The starting design was an antibody Fv modelled against VraC, a protein from Staphylococcus. Its heavy-chain CDR3 lay along a target strand, with the other loops gripping nearby side chains.

Target sequence: MPSYSNLGPEDVEQQWVHFDEGEVERYRMLIGDVDDGSRSVPVLYCARLWPEFDLFQAINGQELKLRETNVEQNLTLDVHRRYLAELRVLNVRQIRHFSKYQLQLVLYEEGQLAVTIQQTFVKEVRE

Starting design: VH: QVQLVQSGAEVKKPGASVKVSCKAFGYTFTKFYIHWVRQAPGQGLEWVGWIDPGDGETNYAQKFQGRVTMTRDTSISTAYMELSRLRSDDTAVYYCARNSRYTPAIAIWGQGTMVTVSS VL: DIQMTQSPSSVSASVGDRVTIACRASESVSSVLNWYQQRPGKAPQLLIYAASALQSGVPSRFSGSGSGTDFTLTINSLQPEDFATYYCQQYQTRTSTFGGGTKLEIK

Predicted complex (target, then binder):
């Protein structure tokens, strides 16, 4: 097994994912997006996927702070489809007591790029 | 210990059917796909299809559409592949295999089941 | 189904050599491409997934690169245990395809 305690560029994790219709509807209600009967998944709902990745869990914790989110959507996400989700470490920097992580999540629909989400996290490393 | 154990070798005549079993050990059966891959003697690997044991969804290579059926029984953690209307070029070792923990890529293989089709 | 073409079909090399094996898809598979090693009489073993990510326990002399339709597996400083047949594999939610294989033989 690869060690995720020392994350670096080119560390990659993939998972098959799907979206539960009831949970997506519940999310839409929470954010005030009362929907139009669409089966589409709001792209920011994909942020709920990060905890399912061991690669993300290696840095996760109360000291982890989200700094930046960039989103590109090429295809509509549908609650009835399966996607290959790929989480990749793009960059890791150490600055004295801080680590900065740039991670990329990509969702593929049958080999075609559907969504790209890049998030930058900063973690204080005191010990 | 994670392990896939397959049923024993089969000898069949052309036109018959064969059903190979694959029993999973050491992990939660419904959390990982089961792939079936075959290899004719002296030849390369050929992907047959996969089954999601959680909901029973399947996907087959076009070459096998209409001849293969993949099923599972979650109560005994066992996957099955049935191939019908057998012909001599179906002679191969048939592997069941499971994806890796970190990727859907196939990483854990059963021991293989030799299926021989001869008249 | 997506066709996967490997080249060469066989290659002869010596211990210590650098060997490159190519795999081409008939249509884009993005980075959804795996490499496998199969020694005679054994089940295949995963080497690389997501085009370039090394599977746990795989020596760093193995590397993969490429995206879209053209992919390569490179073995730096070939070792005796590396003489085997190598397969690429693409897969998507609905289908998967192996390449025809590349047999790496000792010169």
């Amino acid at each position: 097994m690869p060690s995720y305690s020392n994350l670096g560029p080119e560390d990659v994790e993939q998972q098959w994912v799907h979206f539960d219709e009831g949970e997506v509807e519940r999310y839409r209600m929470l954010i005030g997006d009362v929907d139009d009967g669409s089966r589409s998944v709001p792209v920011l709902y994909c942020a709920r996927l990060w905890p399912e990745f061991d690669l993300f869990q290696a840095i996760n914790g109360q000291e982890l702070k989200l700094r930046e989110t960039n989103v590109e959507q090429n295809l509509t996400l549908d609650v009835h489809r399966r996607y290959l989700a790929e989480l990749r470490v793009l960059n890791v920097r150490q600055i004295r007591h801080f680590s900065k992580y740039q991670l990329q999540l990509v969702l593929y629909e049958e080999g075609q790029l559907a969504v790209t989400i890049q998030q930058t996290f900063v973690k204080e490393v005191r010990e | 210990q994670v392990q896939l154990v397959q049923s024993g070798a089969e000898v069949k005549k052309p036109g018959a059917s064969v059903k190979v079993s694959c029993k999973a050990f050491g992990y939660t059966f419904t959390k990982f796909y089961i792939h079936w891959v075959r290899q004719a003697p002296g030849q390369g690997l050929e992907w047959v299809g996969w089954i999601d044991p959680g909901d029973g969804e399947t996907n087959y290579a076009q070459k096998f559409q209409g001849r293969v059926t993949m099923t599972r029984d979650t109560s005994i953690s066992t996957a099955y592949m049935e191939l019908s209307r057998l012909r001599s070029d179906d002679t191969a070792v048939y592997y069941c295999a499971r994806n890796s923990r970190y990727t859907p890529a196939i990483a854990i293989w059963g021991q293989g089941t030799m299926v021989t089709v001869s008249s | 189904d997506i066709q996967m073409t490997q080249s060469p079909s066989s290659v002869s090399a010596s211990v210590g050599d650098r060997v490159t094996i190519a795999c081409r898809a008939s249509e884009s598979v993005s980075s959804v491409l795996n490499w496998y090693q199969q020694r005679p009489g054994k089940a295949p073993q995963l080497l690389i997934y997501a085009a370039s990510a090394l599977q746990s326990g795989v020596p760093s002399r193995f590397s993969g690169s490429g995206s879209g339709t053209d992919f390569t597996l490179t073995i730096n400083s070939l070792q005796p245990e590396d003489f085997a047949t190598y397969y690429c594999q693409q897969y998507q939610t609905r289908t998967s395809t192996f390449g025809g294989g590349t047999k790496l033989e000792i010169k």

Binder residues carry H: or L: for the heavy or light chain, target residues have no prefix, and numbering is sequential along each chain. All structures and binding outcomes here were computed, and none was measured.

H:Y102 made a backbone hydrogen bond with Q14, H:P104 rested against W16 and L84, and H:R101 formed a salt bridge with D54. The acidic H:D52, H:D55 and H:E57 surrounded R82. The light chain covered V12, Y108 and the loop containing E110 and G111.

## Design 1: L:R94->T

L:R94->T, in the light-chain CDR3, ranked higher than the start and became the baseline, the design that subsequent edits built on. Arginine had only grazed E110 despite their opposite charges. Threonine packed against it and made a hydrogen bond, as well as allowing one from neighbouring L:T93. Local fit apparently mattered more than charge.

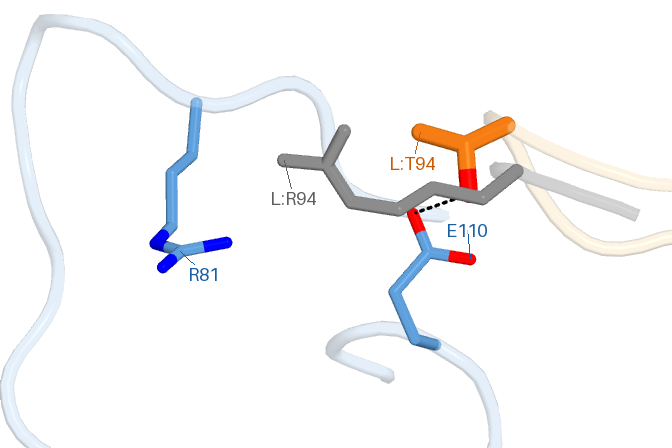
L:R94->T is shown near R81 and E110, with the old side chain gray, the new one orange and target residues blue. Throughout, dashed lines are the polar contacts of just the one model drawn; the text follows the consensus of the predictions, so the two can differ.

## Design 2: H:T103->P + L:S28->Y + L:T94->R

H:T103->P + L:S28->Y + L:T94->R ranked far lower, and the complex could not be modelled reliably. Proline lacks both the hydroxyl and the backbone NH that H:T103 could offer Q14, tyrosine added bulk at the rim, and arginine undid the previous edit. Any of these could have contributed.

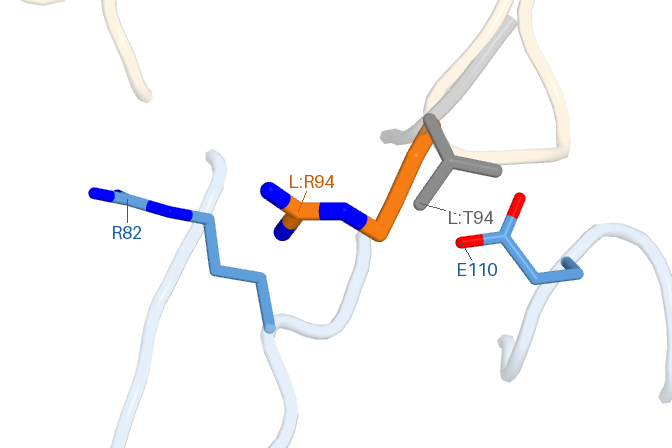
L:T94->R is laid onto the earlier pose beside R82 and E110.

## Design 3: H:K31->G

H:K31->G gave a poorer predicted binder with an uncertain placement. This CDR1 lysine had no stable contact with the target, so contacts did not explain the result. Glycine may have made the loop too flexible.

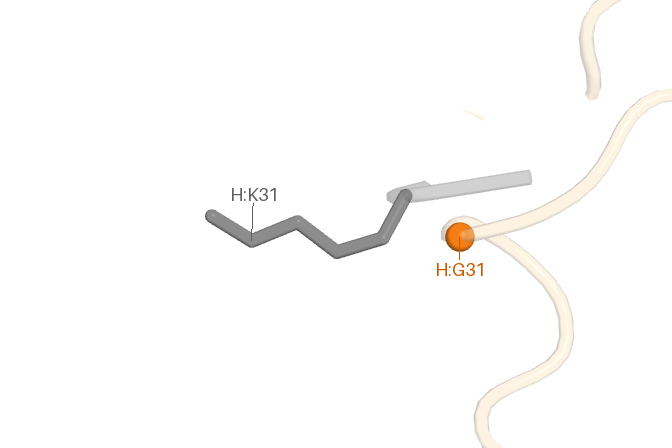
H:K31->G is shown with no target residue close enough to draw.

## Design 4: L:Y91->L

L:Y91->L was predicted to be very harmful. The CDR3 tyrosine had packed against Q14 and hydrogen-bonded to it, whereas the variant had no dependable binding position. Leucine's entirely nonpolar side chain may have been a poor neighbour for the glutamine.

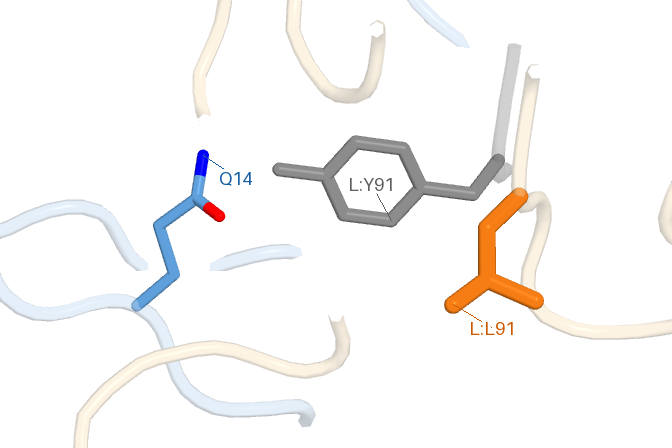
L:Y91->L is shown beside Q14.

## Design 5: L:Y49->L

The framework edit L:Y49->L ranked far below the baseline. Tyrosine had covered V12 and hydrogen-bonded to its backbone. Leucine is shorter and has no hydroxyl, which might explain why no convincing complex emerged.

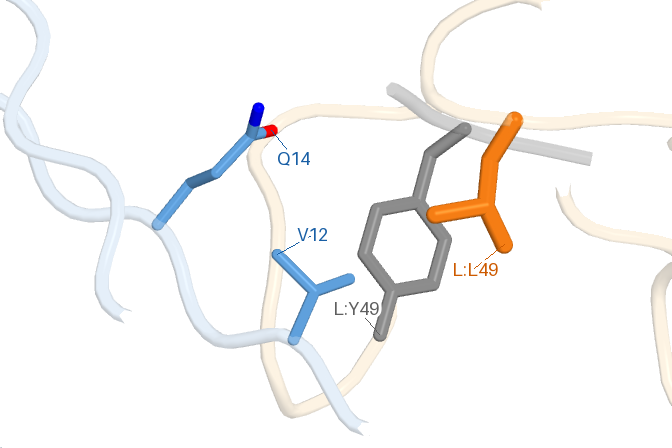
L:Y49->L is shown with V12 and Q14.

## Design 6: H:W50->I + H:T103->Q + L:S28->T

Combining H:W50->I + H:T103->Q + L:S28->T produced a much poorer predicted binder. In the baseline, H:W50 lay against W16, H:T103 hydrogen-bonded to Q14, and L:S28 skimmed G111 and Q112. Losing the aromatic ring or crowding the strand could have hurt, but the structure was too uncertain to say.

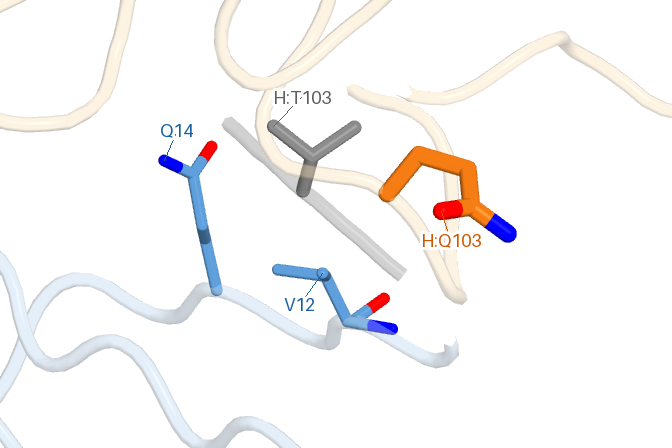
H:T103->Q is overlaid on the earlier pose near V12 and Q14.

## Design 7: L:T94->N

With L:T94->N, the design ranked far lower and had no reliable docking position. Asparagine is polar too, but its amide may not have reproduced the way threonine's hydroxyl and methyl groups fitted against E110.

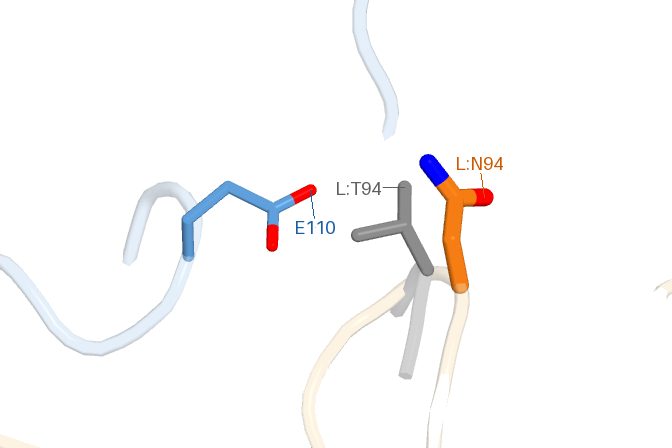
L:T94->N is shown next to E110.

## Design 8: H:E57->Q

H:E57->Q, in CDR2, was predicted to be harmful. Glutamine packed against R82 and hydrogen-bonded to it, but the salt bridge was gone. H:W50 also shifted from W16 to R82, and L:A53 lost contact with V12. Because the two side chains are so similar in shape, the missing charge was the likeliest cause.

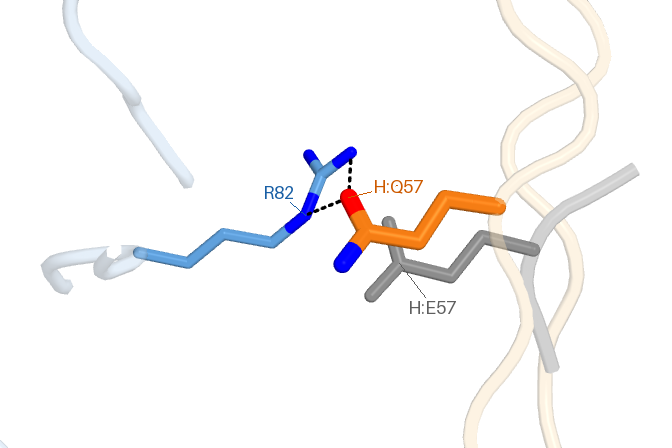
H:E57->Q is shown beside R82.

## Design 9: L:Y49->R

L:Y49->R made a far poorer predicted binder, with no trustworthy placement. Arginine can donate hydrogen bonds, yet it replaced tyrosine no better than leucine had. The aromatic ring may have mattered, either against V12 or in supporting the antibody's own loops.

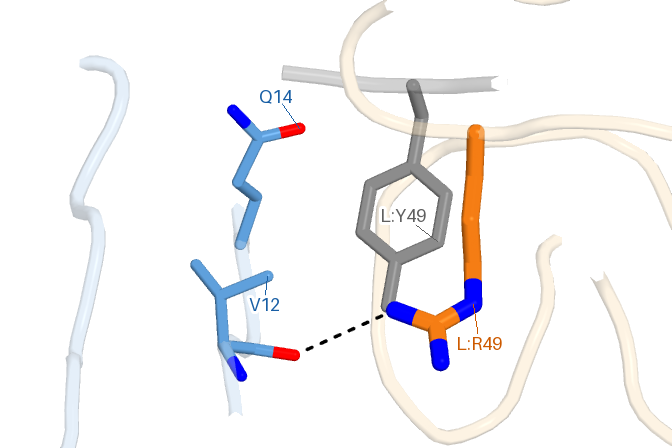
L:Y49->R is shown near V12 and Q14.

## Design 10: L:T93->E

L:T93->E ranked much lower. Threonine had nestled against W16, R82 and Y83 while hydrogen-bonding to E110. The variant's contacts could not be established, but a longer, negative side chain would plausibly crowd this spot and repel E110.

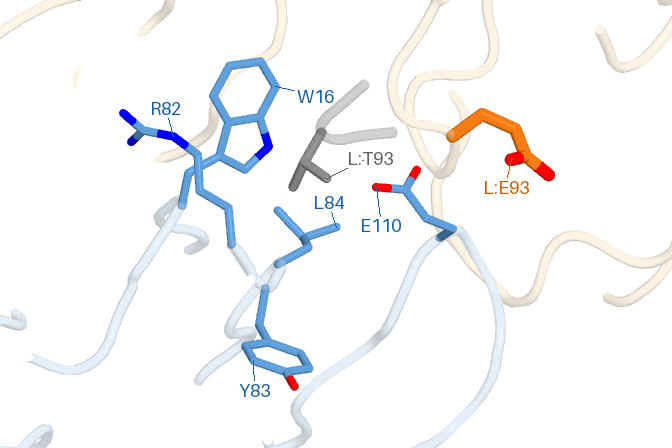
L:T93->E is laid onto the earlier pose among W16, R82, Y83, L84 and E110.

## Design 11: L:Q92->I

L:Q92->I ranked far higher and became the baseline. Glutamine had touched E110 and hydrogen-bonded to the G111 backbone, while isoleucine packed against Y108 and G111. L:S30 traded its hydrogen bond to G111 for one to Y108, and L:Y49 lost its bond to V12. Hydrophobic packing against the Y108 ring seemed to outweigh the lost polar contacts.

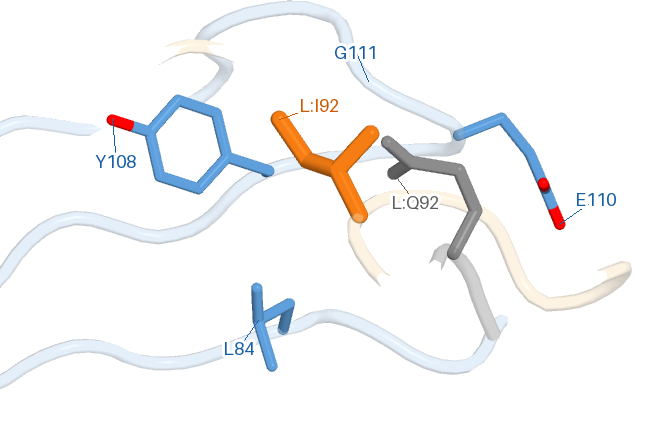
L:Q92->I is shown with L84, Y108, E110 and G111.

## Design 12: H:T103->S + L:S30->A + L:Y91->T

Together, H:T103->S + L:S30->A + L:Y91->T were predicted to be helpful, and all three entered the baseline. H:S103 held Q14 through its backbone, and L:A30 stayed against Y108 without serine's hydrogen bond. L:T91 gave up Q14 and only brushed W16 and L84, while L:S31 gained a hydrogen bond to R88.

No single edit could take the credit. Still, L:Y91 was evidently replaceable in this setting, perhaps because threonine is smaller and more polar than the leucine of design 4, or because the accompanying edits compensated.

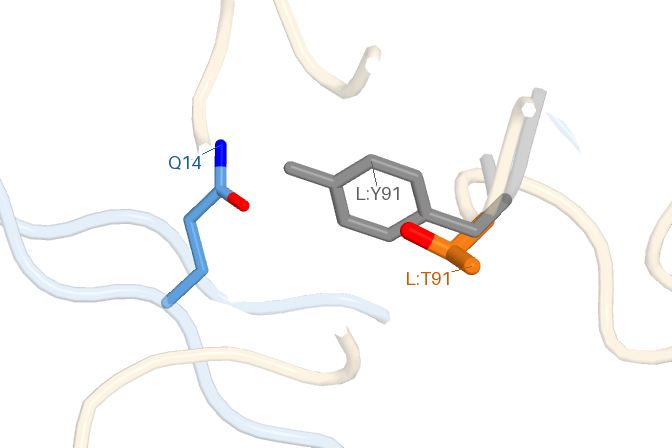
L:Y91->T is shown beside Q14.

## Design 13: H:W50->Y

H:W50->Y was predicted to be harmless but offered no gain, so the baseline stayed. Tryptophan had packed against R82, and tyrosine scarcely reached it. That contact probably added little with the acidic residues already holding the arginine.

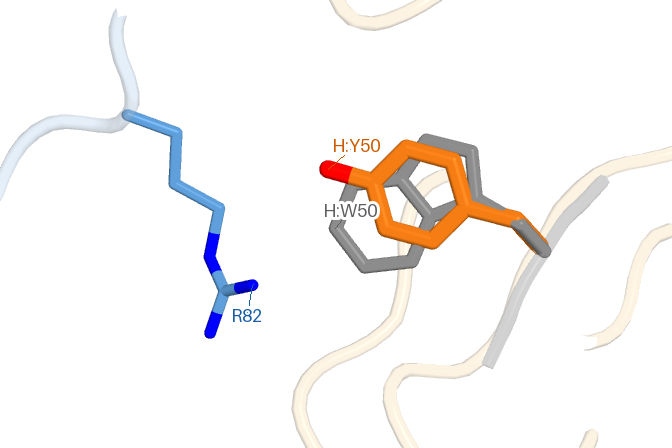
H:W50->Y is shown next to R82.

## Design 14: L:A30->S + L:I92->L + L:T94->S

L:A30->S + L:I92->L + L:T94->S ranked lower. L:S30 regained its hydrogen bond to Y108, and L:L92 met the same residues as isoleucine. L:S94 kept the hydrogen bonds to E110 but lost the packing against W16 and E110. Threonine's missing methyl group was one plausible cause, though the edits were not separated.

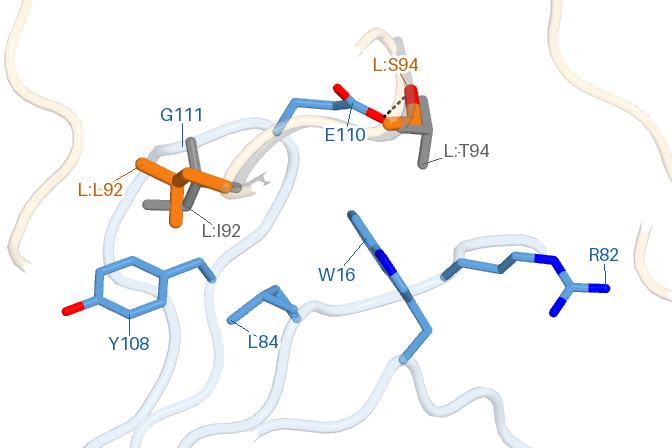
L:I92->L + L:T94->S are shown with W16, R82, L84, Y108, E110 and G111.

## Design 15: H:D55->L + H:R101->K + L:T94->Y

H:D55->L + H:R101->K + L:T94->Y ranked about level with the baseline and was not kept. Leucine gave up a salt bridge to R82, while lysine preserved the one to D54. Tyrosine packed against W16, R82 and E110 and hydrogen-bonded to the R82 backbone, so a large residue could fit there. Gains and losses may have cancelled.

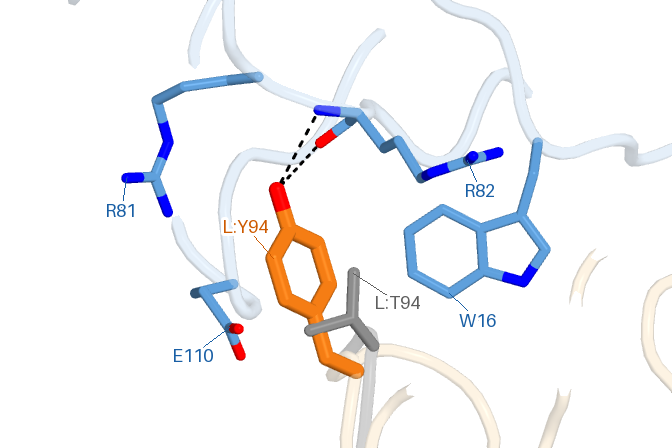
L:T94->Y is shown among W16, R81, R82 and E110.

## What the predictions favored

Design 12 was the best overall, a far better predicted binder than the start, with a confidently modelled interface. It carried H:T103->S + L:S30->A + L:Y91->T + L:Q92->I + L:R94->T.

Final design: VH: QVQLVQSGAEVKKPGASVKVSCKAFGYTFTKFYIHWVRQAPGQGLEWVGWIDPGDGETNYAQKFQGRVTMTRDTSISTAYMELSRLRSDDTAVYYCARNSRYSPAIAIWGQGTMVTVSS VL: DIQMTQSPSSVSASVGDRVTIACRASESVASVLNWYQQRPGKAPQLLIYAASALQSGVPSRFSGSGSGTDFTLTINSLQPEDFATYYCQQTITTTSTFGGGTKLEIK

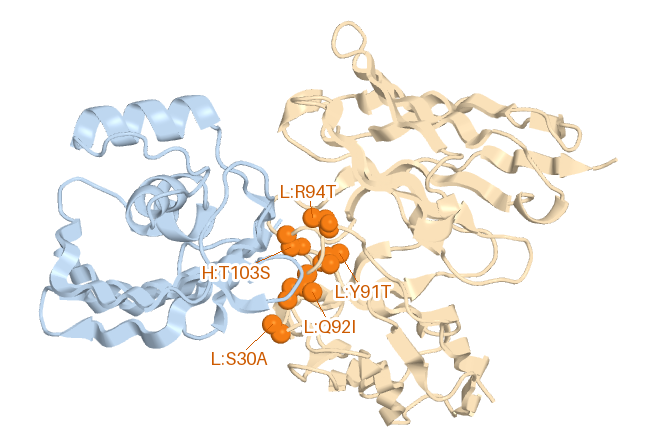
The final complex is shown with the target pale blue, the binder pale orange and side chains that differ from the start as orange spheres.

On the heavy chain, the predictions favored an acidic cluster around R82, with the clearest evidence for H:E57, and a positive residue at H:101 facing D54. H:Y102 and H:S103 paired with the Q14 backbone, while H:P104 covered W16 and L84.

On the light chain, they favored hydrophobic isoleucine at L:92 against Y108, and a residue such as threonine at L:94 that combined packing with hydrogen bonding at E110. The substitutions to avoid, by the same predictions, were glutamate at L:93, arginine or asparagine at L:94, leucine at L:91, glycine at H:31, and leucine or arginine in place of the aromatic L:Y49.